Target, a GNAT superfamily N-acetyltransferase from Bacillales: MEIIKELTKQEELLDVFSVIKQLRPQLDPDTFIKIFNDANENESYRMFALYSSKFPVAVIGFRTMTTLHNGKLIWINDLVTDSAYRSKGYGEKLLLYVIDWARENGYTGVSLSSGVQRLRAHSFYEDKMNFEKSSFVYKKLF

Starting design, a 64-residue minibinder: EESEVFDFTFTIDLRKSMSEELLSDFLSLVVYLQENDDLSEEEEEKLFEEIMKKFDELEEEAKQ

The predicted pose of the binder on its target:
């Protein structure tokens, strides 16, 4: 039985931490809770999880963004499927749920990102991207 | 990796009509790319080309 629910309580956040850690290996449980509470209170960050037979198998995190260009968006920042449950459609199911949620709540758009690791292929794909509907994000770690 | 990881951001306009089948196909490809970190260079390139193609189809359907 599959259930999707929003995570709002500390016990729920701890329950999904083993899945979150796969996406963000540097986190420990206490730091995860602290960051979640801050982002939820101050940045409208929300987290949903998909459960299969009462086990968390996928987690999604997003926040609201209002931009002059696109209006009221949700921006999906975190999506992870437990490594033992990948390629079973759980990630897509959770993502579609959030997109439907955004429609029902009057958002005008959803932004999501995908990483590509090849330098040469990145340059090629930059020329093909539709700049009106996509963008590139550069990250530098310190 | 020899350089920084680059994120491509796709923005889906929820105000426009779109095929649920195309949306689902696009999203499943994106999720597959994200879930599979052991893809070869050839596999990653081919997958990203499919993602771009599906996104283009999704946008074309949204125009009418």
């Amino acid at each position: 039985m599959e259930i999707i629910k929003e995570l709002t309580k500390q016990e729920e956040l701890l329950d999904v931490f083993s899945v979150i850690k796969q996406l963000r290996p540097q986190l420990d449980p206490d730091t995860f809770i602290k960051i979640f509470n801050d982002a939820n209170e101050n940045e409208s960050y929300r987290m949903f999880a998909l459960y299969s037979s009462k086990f968390p198998v996928a987690v999604i995190g997003f926040r609201t963004m209002t931009t002059l260009h696109n209006g009221k968006l949700i921006w999906i920042n975190d999506l992870v499927t437990d490594s033992a449950y990948r390629s079973k459609g759980y990630g897509e199911k959770l993502l579609l749920y959030v997109i439907d949620w955004a429609r029902e709540n009057g958002y005008t758009g959803v932004s999501l990102s995908s990483g590509v690791q090849r330098l040469r292929a990145h340059s090629f794909y930059e020329d093909k991207m539709n700049f009106e509907k996509s963008s590139f994000v550069y990250k530098k770690l310190f | 990796e020899e350089s920084e990881v680059f994120d491509f951001t796709f923005t889906i306009d929820l105000r426009k009509s779109m095929s649920e089948e195309l949306l689902s196909d696009f999203l499943s490809l994106v999720v597959y790319l994200q879930e599979n970190d052991d893809l070869s260079e050839e596999e990653e390139e081919k997958l990203f080309e499919e993602i771009m193609k599906k996104f283009d189809e999704l946008e074309e359907e949204a125009k009418q």

The binder's strand pairs with target residues 110–116, its first helix lies against a hydrophobic patch at Leu95, Leu96 and Ile99, and its second helix reaches Arg118 and Tyr125. Throughout, residues numbered up to 64 are the binder's and higher numbers are the target's. All structures and changes in binding are predictions, not measurements. Each candidate is built on and compared with the baseline, the best design so far.

The first candidate is Phe8→Tyr + Leu27→Glu + Glu35→Lys. Phe8 contacts Val116, Tyr125 and Phe136, Leu27 rests on the hydrophobic patch, and Glu35 hydrogen-bonds to Thr81 beside Arg86. The candidate is predicted to underperform the baseline by far. No reliable pose emerges. A carboxylate against leucines and a lysine beside an arginine are both plausible liabilities.

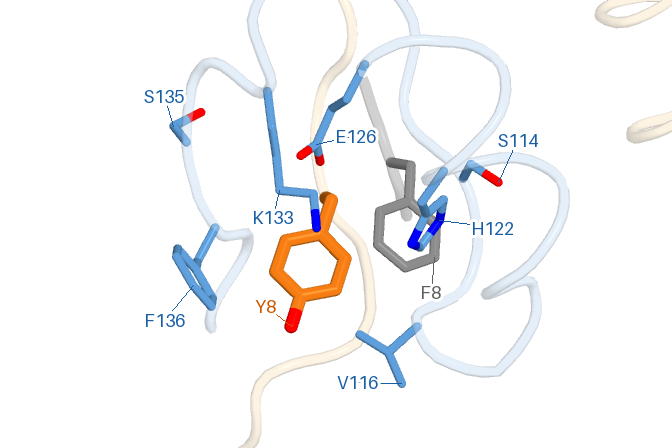
Phe8→Tyr near target Val116 and Phe136, with the old side chain gray, the new one orange and target residues blue. Dashes in these pictures mark polar contacts in a single prediction; the text counts only contacts that most of the models share.

Next comes Leu33→Tyr + Gln34→Tyr + Phe55→Trp. In the first helix, Leu33 grazes Ser114 and Gly115, and Gln34 bonds to the Leu79 backbone; in the second, Phe55 meets Lys133. Modelled binding is probably indistinguishable from the baseline's, so the edits are dropped. The tyrosines bond to the backbones of Gly115 and Ser113, but Trp55 finds no steady partner. Gains and losses may cancel.

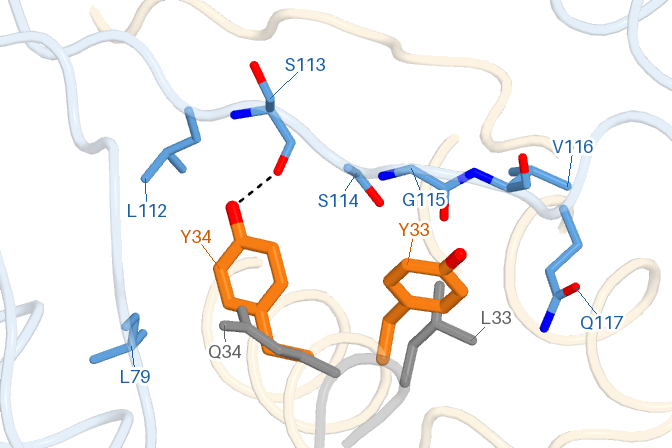
Gln34→Tyr and Leu33→Tyr with target Leu79, Ser113 and Gly115.

In Arg15→Leu + Glu41→Ile + Glu44→Phe, the loop arginine lies on Thr108, and both glutamates contact Arg118, Glu44 through a salt bridge. These edits are expected to reduce affinity sharply. The complex cannot be modelled with confidence. Making three charged positions hydrophobic, two of them beside an arginine, may suit this polar surface poorly.

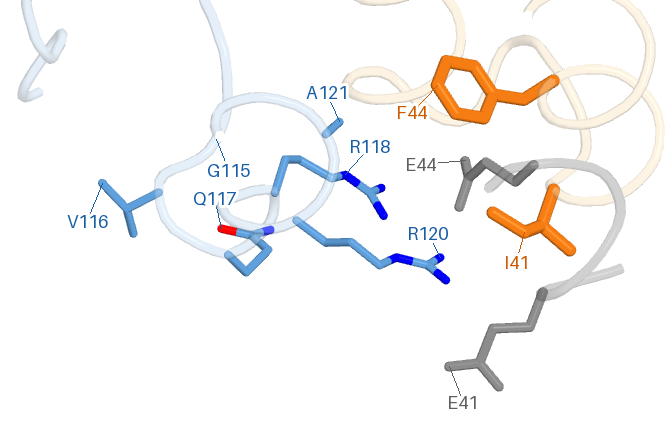
Glu44→Phe and Glu41→Ile near target Val116 and Arg118.

Phe10→Ile + Thr11→Tyr + Glu35→Gln alters two strand residues, paired with Leu112 and Lys133, and the acid beside Arg86. Thr11 also bonds to Ser111. In the prediction, this candidate falls far behind the baseline. Tyr11 loses both bonds and reaches Asn70 and Thr108, Gln35 holds only Thr81, and Phe8 leaves Tyr125 and Phe136. The strand and helix both seem less well anchored.

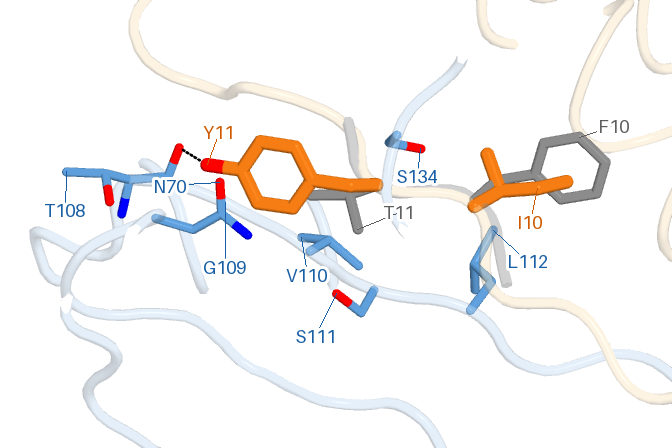
Thr11→Tyr and Phe10→Ile with target Asn70, Ser111 and Leu112.

Phe6→Tyr + Leu33→Phe + Glu49→Asp changes a strand residue that pairs with Val116 and contacts Leu119, His122 and Tyr138. Leu33 only skims the target strand, and Glu49 skims Phe124 and Tyr125. Predicted binding is probably on a par with the baseline's, and nothing is kept. Tyr6 retains only Tyr138, while Phe33 gains Val116 and Leu119 and Asp49 forms a salt bridge with Lys128, apparently an even trade.

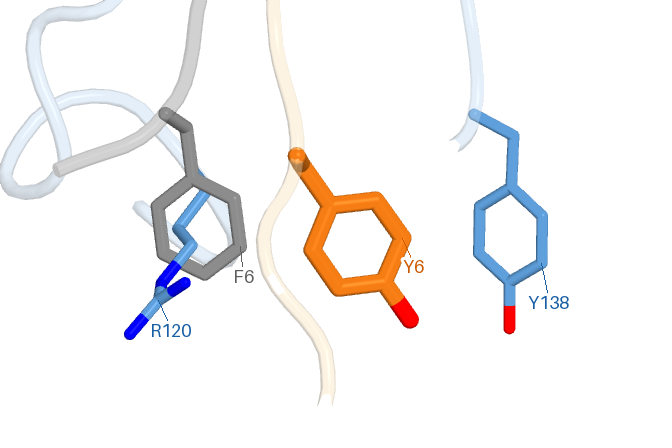
Phe6→Tyr with target Arg120 and Tyr138, the old binder overlaid on the new pose.

Thr9→Tyr + Thr11→Glu + Asp13→Thr lies entirely in the strand. The threonines bond to Ser113 and Ser111, and Asp13 brushes Thr108. Incorporating these edits is predicted to cut affinity severely. No dependable pose remains. Threonine favors strand geometry and offers a short hydroxyl to each serine, a fit that longer side chains probably cannot reproduce.

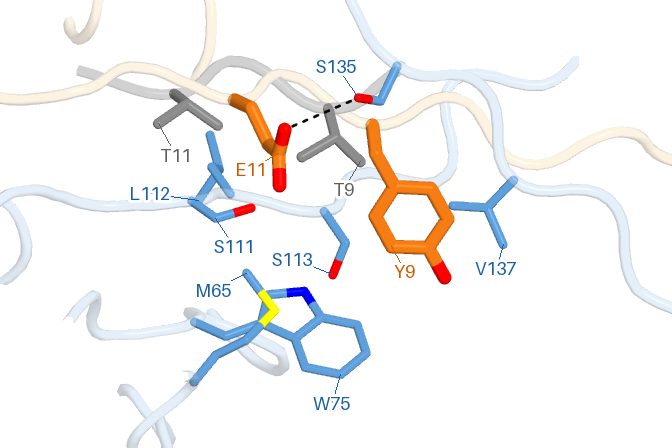
Thr9→Tyr and Thr11→Glu near target Ser111 and Ser113.

In Leu14→Phe + Leu27→Ala + Glu44→Tyr, the loop leucine nestles among Ala102, Arg103 and residues 108–110. Leu27 covers the hydrophobic patch, and Glu44 pairs with Arg118. The candidate is computed to underperform the baseline. Phe14 adds Ile99 and Tyr107, but Ala27 touches only Leu96 and Tyr44 loses the salt bridge. The extra contacts at position 14 apparently do not compensate, though no single cause is isolated.

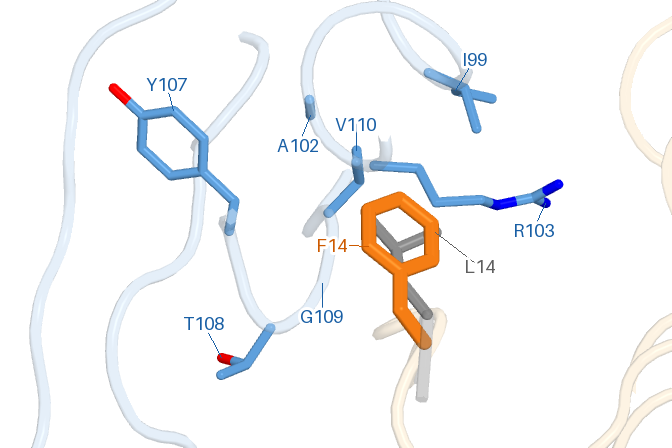
Leu14→Phe among target Ile99, Ala102, Arg103 and Tyr107.

Ile12→Glu + Leu14→Tyr + Leu27→Val revisits the same two leucines, by Ala102 and Leu96, and adds the strand residue paired with Val110. Modelled binding is probably much looser than the baseline's. The binder has no well-defined placement. A charge at position 12 may disrupt hydrophobic packing, and a tyrosine may crowd the niche at 14.

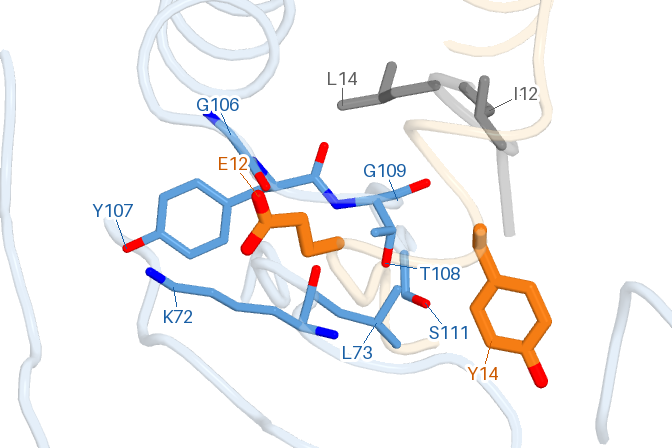
Leu14→Tyr and Ile12→Glu near target Tyr107, Thr108 and Gly109, the variant overlaid on the earlier pose.

Asp7→Thr + Lys16→Ser + Glu45→Asp involves three charges. Strand residue Asp7 forms a salt bridge with Lys139, Lys16 sits in a loop near the like-charged Lys133, and Glu45 bonds through its backbone to Tyr125. The edits are not expected to alter affinity appreciably and are set aside. None of the new residues makes a firm contact. Relief of repulsion may offset the lost bonds.

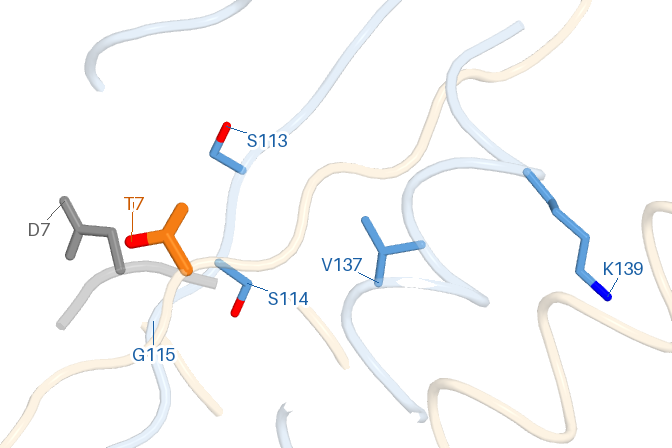
Asp7→Thr near target Ser113, Val137 and Lys139.

Asp7→Lys + Gln34→His + Glu35→Asn replaces the partners of Lys139, Leu79 and Thr81, respectively. This candidate is predicted to trail the baseline. His34 preserves the bond to Leu79, but Lys7 forfeits the salt bridge and Asn35 loses Thr81 and Ser87. Removing two acids near basic target residues is a likely cost.

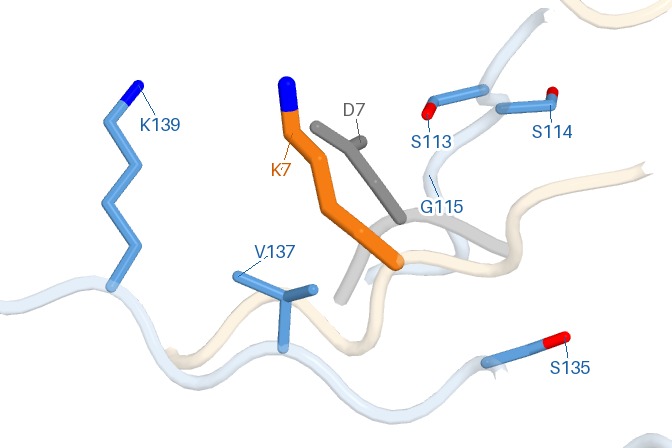
Asp7→Lys with target Val137 and Lys139.

In Ser24→Asp + Leu27→Pro + Glu59→Arg, Ser24 has no steady partner, its helix neighbor Leu27 sits on the hydrophobic patch, and Glu59 meets Lys133. Predicted binding is probably far weaker than the baseline's. No trustworthy pose is found. Proline likely distorts the helix, and Arg59 could repel the lysine.

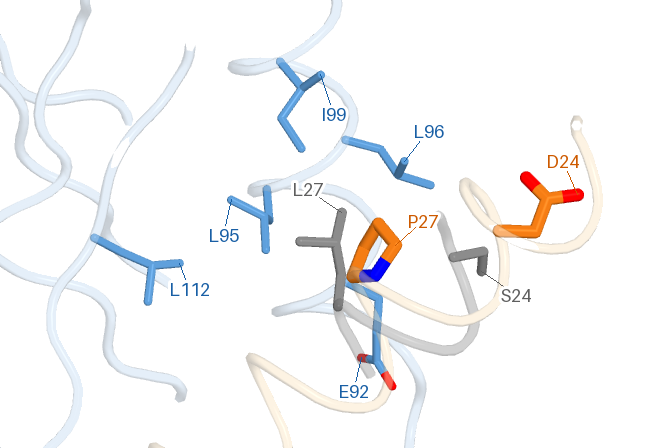
Leu27→Pro and Ser24→Asp near target Glu92, Leu95 and Leu96.

Val5→Trp + Leu27→Ala + Ser28→Gly combines a strand residue that grazes Val116 with the leucine on the hydrophobic patch and a serine that brushes Glu92. These edits are expected to boost affinity, and the candidate becomes the baseline. Trp5 lies against Val116 and Gln117, Ala27 holds Leu95 and Leu96, and Leu23 takes over Ile99, though Asp7 loses its salt bridge. The broad indole is a plausible contributor. Ala27 also appeared in a losing candidate, so its own effect is unclear.

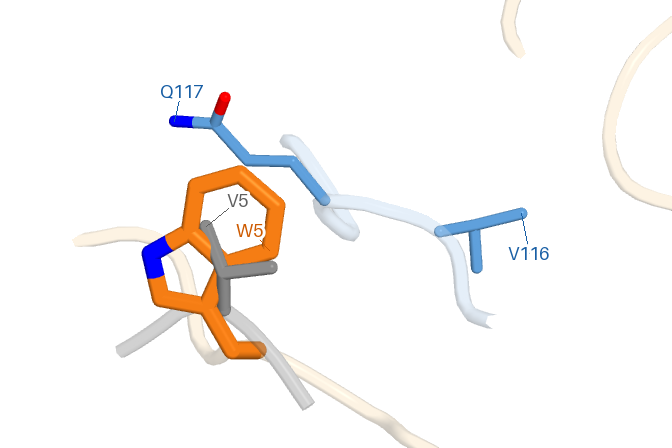
Val5→Trp with target Val116 and Gln117, the old binder overlaid on the new pose.

Phe6→Met + Asp7→Glu + Glu44→Gln follows. In the new baseline, Phe6 makes just a backbone bond to Val116, Asp7 skims Ser114 and Gly115, and Glu44 leans on Val116. The candidate is predicted to outperform the baseline and replaces it. Met6 keeps the backbone bond and reaches Arg118, Glu7 bonds to Ser113, and Gln44 makes little contact. Flexible side chains with more reach may suit this stretch of strand.

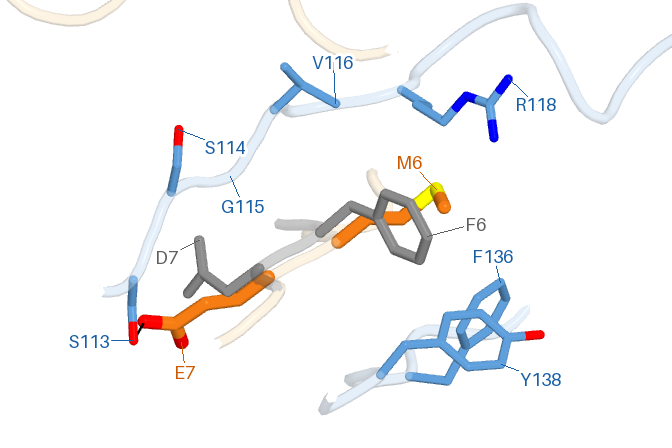
Phe6→Met and Asp7→Glu with target Ser113, Val116 and Arg118.

In Ser3→Gly + Met18→Leu + Phe48→Met, two loop residues change: Ser3 bonds to Gln117, and Met18 grazes Arg103. Phe48, in the second helix, rests on Ser114 and Val116. Modelled binding is probably tighter than the baseline's, and all three edits are carried forward. Gly3 and Leu18 touch little, but Met48 adds Gly115, while Phe8 gains Met129 and Glu45 settles on Tyr125. Methionine may let the helix seat more closely.

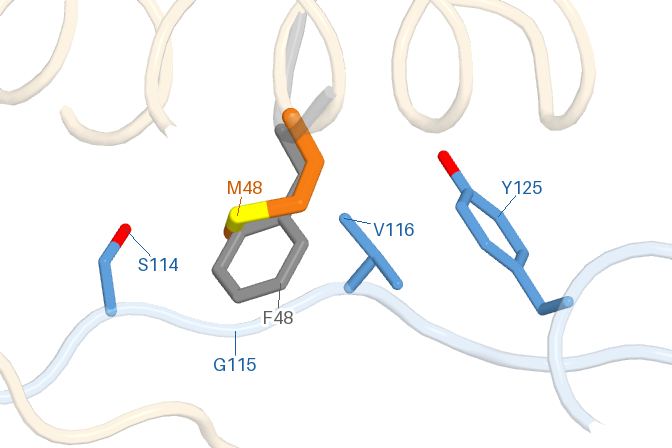
Phe48→Met with target Ser114, Gly115, Val116 and Tyr125.

Glu35→Asp + Phe55→Tyr + Glu59→Met shortens the acid that meets Thr81, Arg86 and Ser87, and changes two second-helix residues that now lack steady partners. Predicted affinity is essentially unaltered, so the baseline stands. Asp35 retains Thr81 and Arg86, Tyr55 reaches Phe131, and Met59 stays free. Either acid seems to serve at position 35.

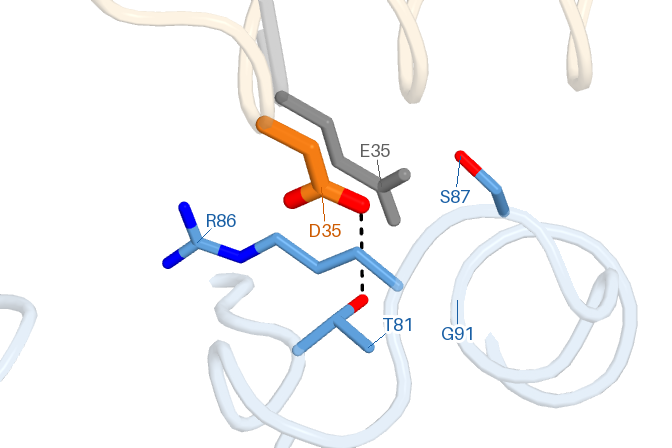
Glu35→Asp with target Thr81, Arg86 and Ser87.

Gly3→Thr + Ala27→Leu + Glu35→Leu alters the glycine near Gln117, the alanine on Leu95 and Leu96, and the acid bonded to Thr81 and Ser87. The candidate is computed to underperform the baseline by a wide margin. Thr3 bonds to Gln117 and Leu27 regains Ile99, but Leu35 makes only glancing contact and Gln34 lets go of Leu79. Loss of this polar anchor is the likeliest explanation.

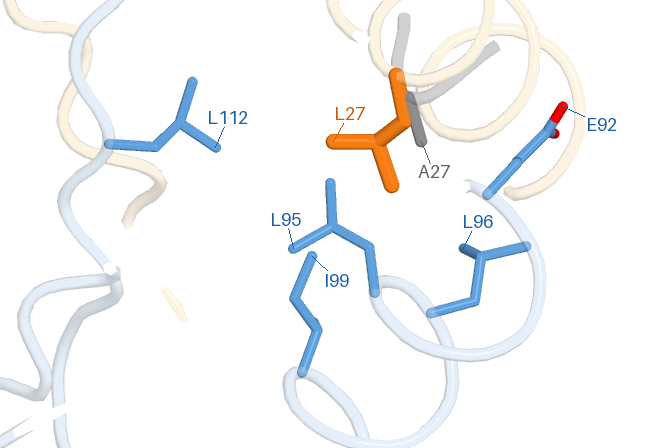
Ala27→Leu with target Leu95, Leu96 and Ile99.

In Phe8→Asn + Ile12→Leu + Arg15→Phe, Phe8 contacts Met129 and Phe136, Ile12 pairs with Val110, and Arg15 lies on Thr108. Predicted binding is probably much looser than the baseline's. The pose becomes uncertain. Asparagine cannot replace the ring's hydrophobic surface, and both strand edits may weaken the strand's shape.

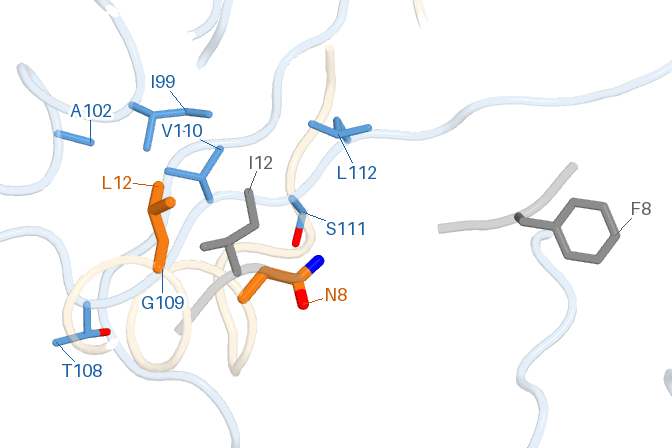
Phe8→Asn and Ile12→Leu with target Val110, Ser111 and Leu112, the variant overlaid on the earlier pose.

The best design overall carries Ser3→Gly + Val5→Trp + Phe6→Met + Asp7→Glu + Met18→Leu + Leu27→Ala + Ser28→Gly + Glu44→Gln + Phe48→Met. It has a confidently modelled interface and is predicted to bind far better than the starting design.

Final design: EEGEWMEFTFTIDLRKSLSEELLSDFAGLVVYLQENDDLSEEEQEKLMEEIMKKFDELEEEAKQ

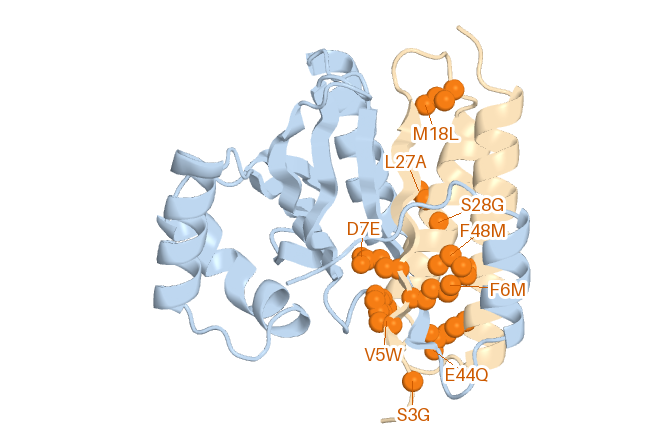
The whole final complex, with the target pale blue, the binder pale orange and side chains that differ from the start as orange spheres.

Because the edits came in groups, preferences at single positions are inferences. The predictions favor an intact strand running from Glu4, paired with Arg118, to Ile12, paired with Val110. It carries a large aromatic at 5, methionine at 6, an acid at 7 near Lys139, phenylalanine at 8, and threonines at 9 and 11 facing the target's serines. Leu14 fills the niche beside Ala102, with Arg15 on Thr108.

In the helices, the predictions favor nonpolar, helix-compatible residues at 23 and 27 against the hydrophobic patch, with alanine sufficient at 27. They also favor an acid at 35 for Thr81 and Arg86, a polar residue at 44, and a flexible hydrophobe at 48. Positions 33 and 55 appear tolerant. Best avoided are replacements within residues 8–12, aromatics at 14 or 44, hydrophobes at 15, charge or proline at 27, and any loss of the acid at 35.